Scientist: The target is a response regulator from Aggregatilinea: MPKILVVEDDGDLLYLYGTVLTRRGYGIEPVKRSADALLHLTNEPFDLIILDIGMPDISGLRILEFTHGDARLKQIPVIVVSANEQNASSARAWGVQHFFVKPVKMQDLVTLVDRLLQSSGGETGQT

The starting nanobody, numbered sequentially: QVQLVESGGGLVQPGRSLRLSCAASGYTISGKFAAWYRQAPGKQRELVASIFADGGKSYADSVKGRFTISRDNGKNTVYLQMNSLKPEDTAVYYCNVGGPSYWGQGTQVTVSS

Structure prediction before any mutation:
Amino acid sequence: MPKILVVEDDGDLLYLYGTVLTRRGYGIEPVKRSADALLHLTNEPFDLIILDIGMPDISGLRILEFTHGDARLKQIPVIVVSANEQNASSARAWGVQHFFVKPVKMQDLVTLVDRLLQSSGGETGQT
Amino acid sequence: QVQLVESGGGLVQPGRSLRLSCAASGYTISGKFAAWYRQAPGKQRELVASIFADGGKSYADSVKGRFTISRDNGKNTVYLQMNSLKPEDTAVYYCNVGGPSYWGQGTQVTVSS
Repeated sequence: MPKILVVEDDGDLLYLYGTVLTRRGYGIEPVKRSADALLHLTNEPFDLIILDIGMPDISGLRILEFTHGDARLKQIPVIVVSANEQNASSARAWGVQHFFVKPVKMQDLVTLVDRLLQSSGGETGQT
Repeated sequence: QVQLVESGGGLVQPGRSLRLSCAASGYTISGKFAAWYRQAPGKQRELVASIFADGGKSYADSVKGRFTISRDNGKNTVYLQMNSLKPEDTAVYYCNVGGPSYWGQGTQVTVSS
């Protein structure tokens, strides 16, 4: 079962993402703080990260820095979700290829998640 | 080979201070992520303090105001200053650099009256 780390400080959005993606059969680790995301990334594997840049304790860009600094973690696909489209260039500088501006259509998010996780088994996934 | 050597742990009374050191060799810590984690018996390892490439710092809520992470790039060493120690700070403390890539062997901190 693919496992998704969802980093979002808005509890209603975090619940919505978790509910929709759990219904799709994914394992969800919801976190409201960037510090908790860092801890989970050191303790357990993930197949996808859904990441809000605008985190209150530590910017989500710090999560990208953290994963990019490790050969294994930087292979994990990241979807950035942000209220501010100006964050797209910052995310792209860290190699993020998938960016949504809030509010996100859940169907679009689910479609992308399915594509990334259902095709990941054929990836040349050299870590 | 990358080696991380933690030191500075010990047995102390509540309210006292300790300074942990993590000397790195074979890996340059300048401009890199570094962190201190701790693991109490029977619990999962938890993030205590982080220092990022630009010097930005973050702390667990349970240690904010009491612990300070720092690094000395010239000595290639990461520090954790631990003030006002409490019994719940008792754990093995691990240094981590480069995300999950490199870990030390840990140093025991015991806070007991």

All structures and binding effects here are computed predictions, not measurements.

What do G99→P and P100→L do in the binder's CDR3?

Colleague: The modelled interface improves greatly. G99 only grazes target F66, whereas P99 packs against T42, F66, D70 and L73. Position 100 gives up D70 and L73, leaving leucine brushing T42. The binder's framework W103 also gains packing on L39 and N43 and a hydrogen bond to N43. This pair becomes the reference.

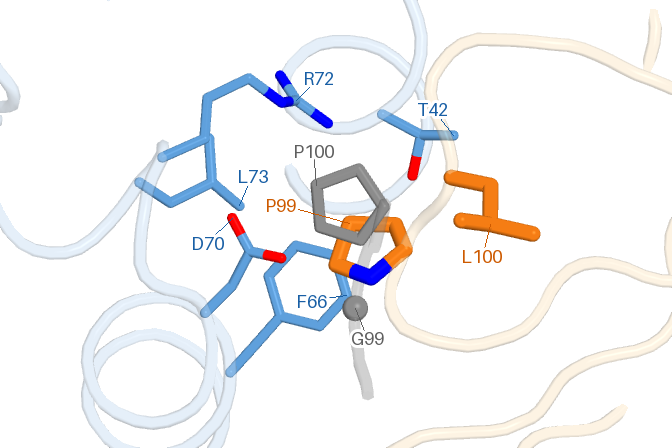
G99→P and P100→L near target T42, F66, D70, R72 and L73, with old side chains gray, new ones orange and target residues blue. Throughout, dashed lines are the polar contacts of just the one model drawn; the text counts only contacts that most of the models share.

Scientist: And P99→G, keeping L100?

Colleague: The modelled interface deteriorates sharply. The pose shifts, and glycine merely skims target F66, G69 and D70. This isolates the proline, whose ring probably both fills the patch and stiffens the loop. P99 stays.

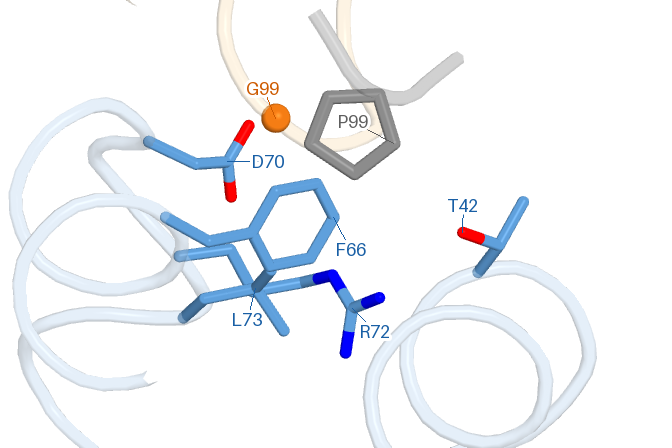
P99→G near target T42, F66, D70, R72 and L73.

Scientist: What about P99→V with F33→W in CDR1?

Colleague: There is a large deterioration, with no reliable pose. In the reference, F33 rests on target L38 and F66, which P99 also touches. Tryptophan may be too bulky, or valine may lack proline's backbone restraint. Neither is kept.

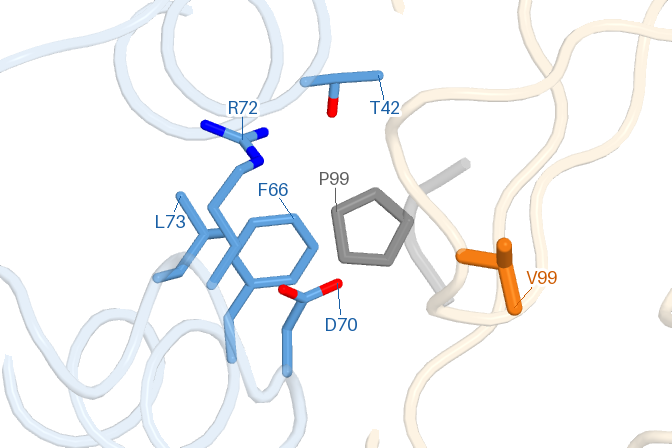
P99→V near target T42, F66, D70, R72 and L73.

Scientist: Next is F33→L, with S50→T in CDR2.

Colleague: Again the modelled interface deteriorates badly, leaving the binder's placement uncertain. S50 has no lasting target contact, so I suspect the loss of F33's aromatic ring against target L38 and F66, though the pair can't be separated.

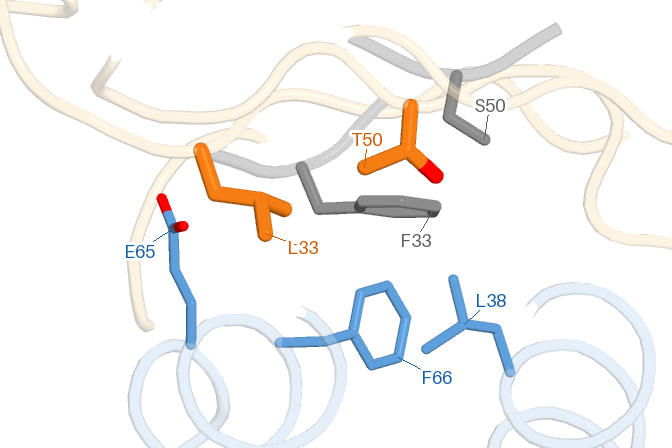
F33→L and S50→T near target L38, E65 and F66.

Scientist: How does S101→P in CDR3 fare?

Colleague: It improves the modelled interface and joins the reference. Serine lightly touches target T42, proline lightly touches T42 and R72, and the binder's framework R45 gains packing on L39. With so little new direct contact, a stiffer loop is a plausible explanation.

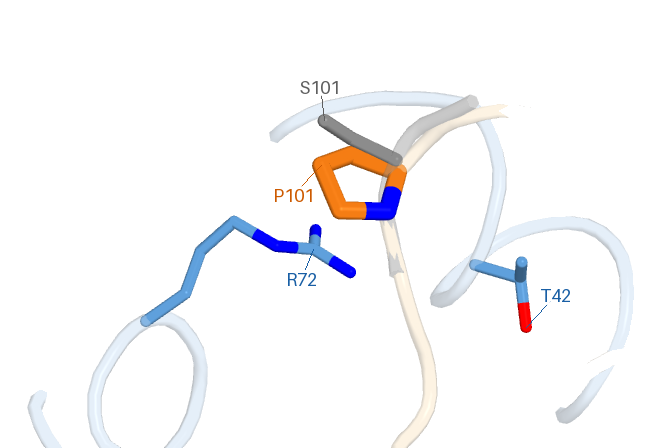
S101→P near target T42 and R72.

Scientist: And G55→D in CDR2?

Colleague: The modelled interface holds about level. Neither residue makes steady contact with the target, so the charge has no evident partner. The binder's R45 loses its packing on L39, and the reference keeps glycine.

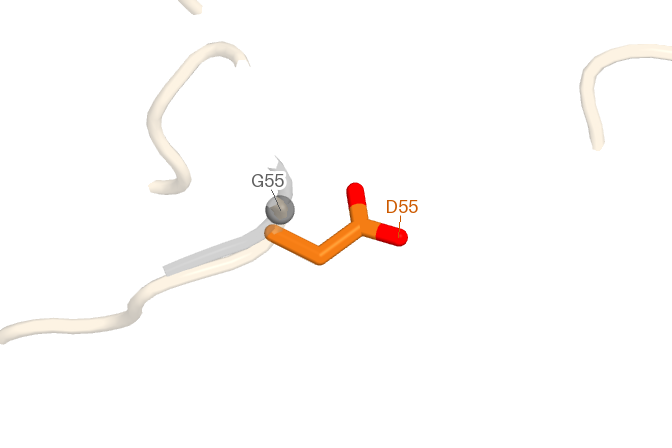
G55→D, with no target residue close enough to draw.

Scientist: What happens with F52→L and D54→N, both in CDR2?

Colleague: A steep deterioration follows, and no dependable pose emerges. In the reference, F52 packs on target R62 while D54 forms a salt bridge with it. Removing both ring and charge probably weakens the hold on that arginine, so both replacements are dropped.

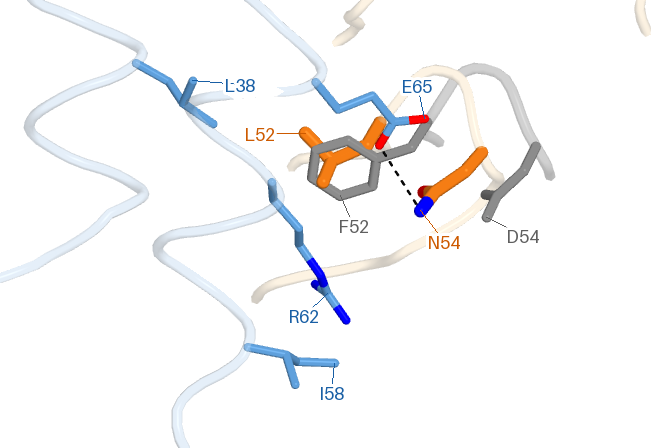
F52→L and D54→N near target L38, I58, R62 and E65.

Scientist: Suppose D54→N comes with N96→V in CDR3 instead.

Colleague: The modelled interface still deteriorates severely, without a settled pose. Asparagine would ease D54's possible repulsion from target E65, but cannot form the R62 salt bridge. N96 only brushes T42, yet valine there could also be responsible.

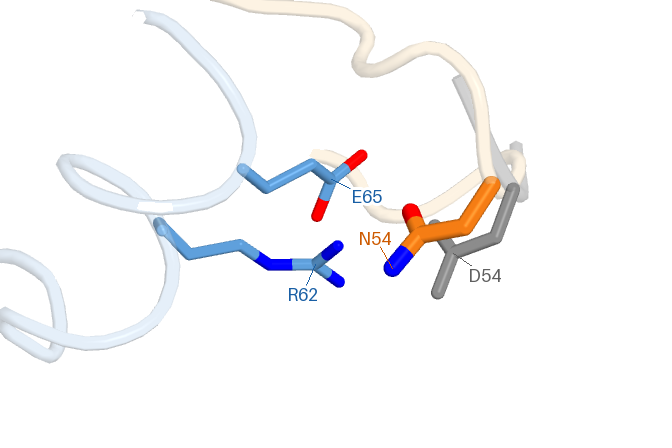
D54→N near target R62 and E65, with the variant laid onto the reference pose.

Scientist: What about F52→Q with L100→R?

Colleague: That pair brings a major deterioration and no trustworthy placement. Polar glutamine lacks the flat face that F52 presents to target R62, while arginine adds charge where L100 just skims T42. Either could matter, and the reference stands.

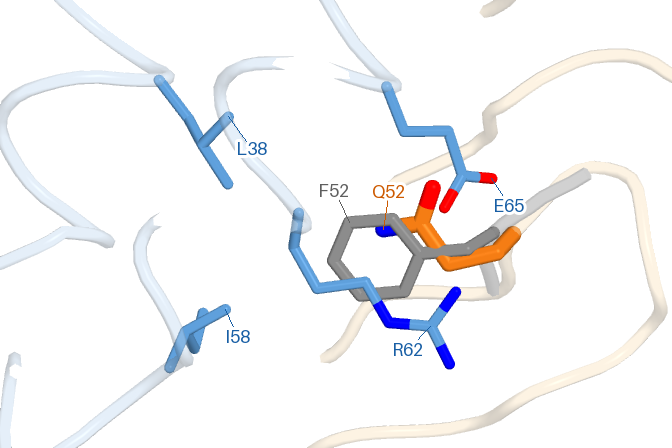
F52→Q near target L38, I58, R62 and E65, with the variant laid onto the reference pose.

Scientist: And N96→D with L100→F, within CDR3?

Colleague: The modelled interface deteriorates greatly, with the pose unresolved, so neither is retained. Both original residues only graze target T42, and those contacts don't explain the result. Added charge or bulk might disturb the loop.

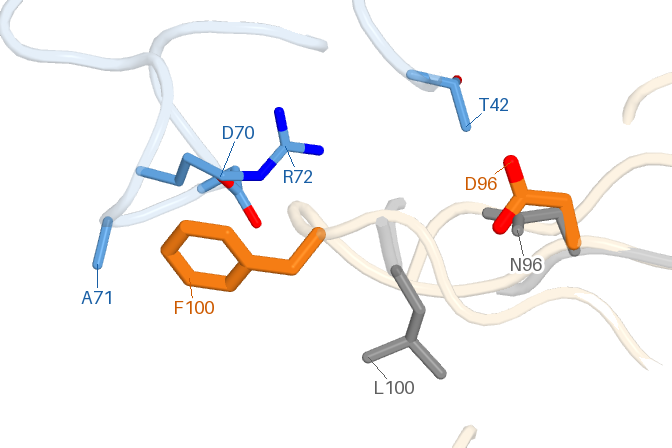
N96→D and L100→F near target T42, D70, A71 and R72, with the variant laid onto the reference pose.

Scientist: What do G56→E in CDR2 and G98→H in CDR3 do?

Colleague: They make the modelled interface deteriorate markedly. The glycines just brush target R62 and D70, respectively. E56 adds packing and a salt bridge with R62, and H98 packs on F66 and D70 and hydrogen-bonds to F66's backbone. But the binder's P99 loses T42 and F66, suggesting that the new contacts displace more valuable ones. Both glycines stay.

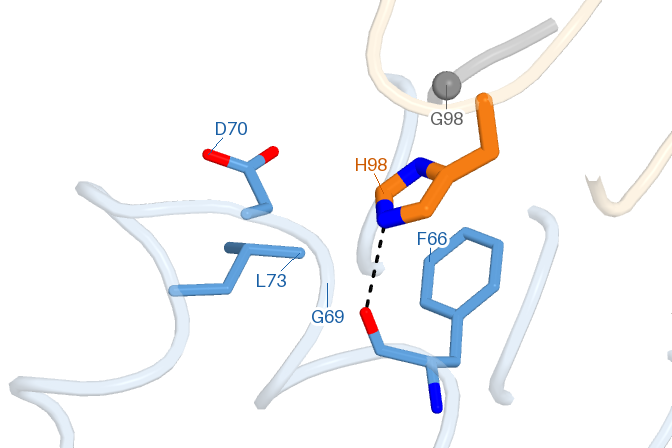
G98→H near target F66, G69, D70 and L73.

Scientist: How about F33→V with P101→T?

Colleague: The deterioration is large, and no convincing pose remains. Valine may be too short to replace F33 against target L38 and F66. Threonine may loosen the loop where P101 skims T42 and R72. Neither carries forward.

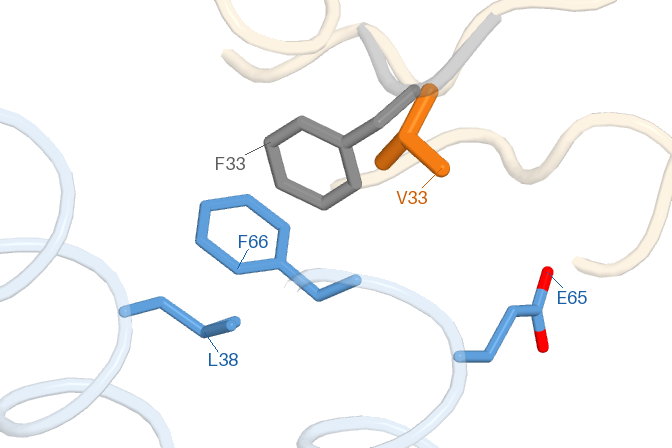
F33→V near target L38, E65 and F66, with the variant laid onto the reference pose.

Scientist: And T28→S in CDR1 with A53→R in CDR2?

Colleague: Together they improve the modelled interface, and both enter the reference. Position 28 has no steady target contact either way. R53 keeps alanine's backbone hydrogen bond to target E65, adds packing on E65 and G69, and hydrogen-bonds to G69's backbone. The binder's F52 also gains L38. Arginine's long reach is the likelier cause, though it isn't tested alone.

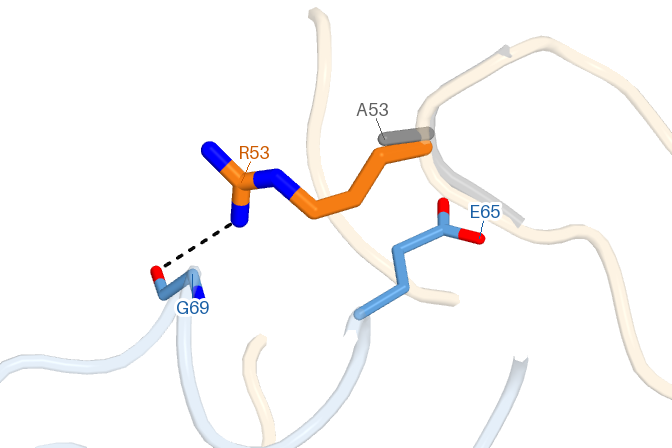
A53→R near target E65 and G69.

Scientist: What does N96→S do by itself?

Colleague: The modelled interface deteriorates, so N96 stays. Both side chains only lightly touch target T42. However, the binder's R53 loses its G69 contacts and F52 trades L38 for E65, so asparagine may help position the binder indirectly.

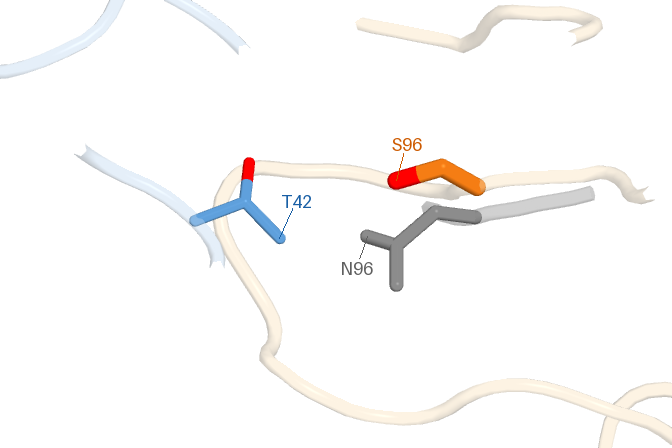
N96→S near target T42.

Scientist: And F33→H with D54→S?

Colleague: Here the modelled interface deteriorates heavily, with no credible pose. Histidine offers a more polar ring to target L38 and F66, and serine gives up the R62 salt bridge. The blame can't be divided, and both are discarded.

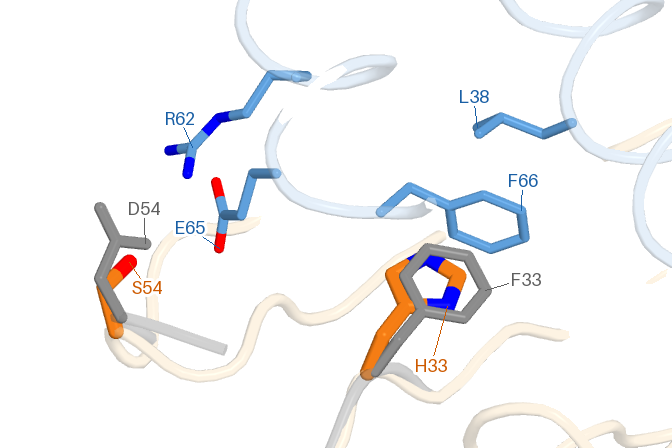
F33→H and D54→S near target L38, R62, E65 and F66, with the variant laid onto the reference pose.

Scientist: What about F52→Y?

Colleague: This single replacement causes a large deterioration, and the pose becomes uncertain. F52 packs on target L38 and R62, and tyrosine adds only a hydroxyl. The site may lack room or a partner for it. Along with the leucine and glutamine variants, this suggests a need for a nonpolar aromatic ring.

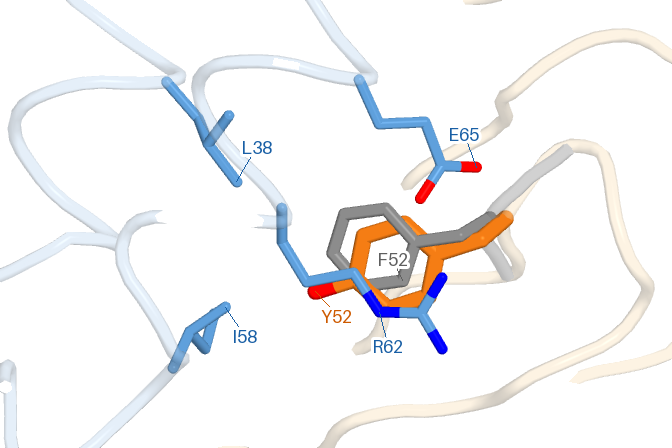
F52→Y near target L38, I58, R62 and E65, with the variant laid onto the reference pose.

Scientist: Which design is best overall, and what does this target want?

Colleague: The best carries T28→S, A53→R, G99→P, P100→L and S101→P, and its modelled interface is confident and greatly improved over the start: QVQLVESGGGLVQPGRSLRLSCAASGYSISGKFAAWYRQAPGKQRELVASIFRDGGKSYADSVKGRFTISRDNGKNTVYLQMNSLKPEDTAVYYCNVGPLPYWGQGTQVTVSS

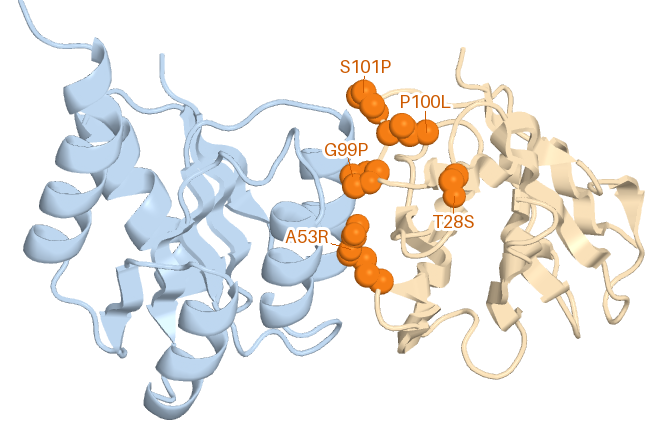
The whole final complex, with the target pale blue, the binder pale orange and side chains differing from the start as orange spheres.

The predictions favor nonpolar rings against the target's helices: binder F33 on L38 and F66, F52 on L38 and R62, and P99 on T42 and F66, extending to loop residues D70 and L73. They favor an acidic side chain at 54 for target R62, proline at 101, asparagine at 96, and probably arginine at 53 reaching E65 and G69. The framework contributes too, with Y37, R45 and W103 covering target L39, and W103 hydrogen-bonding to N43.

They argue against glycine at 99, tyrosine at 52 and serine at 96, each tested alone. Paired replacements also caution against replacing F33, neutralizing D54, or adding contacts that come at the expense of P99's packing.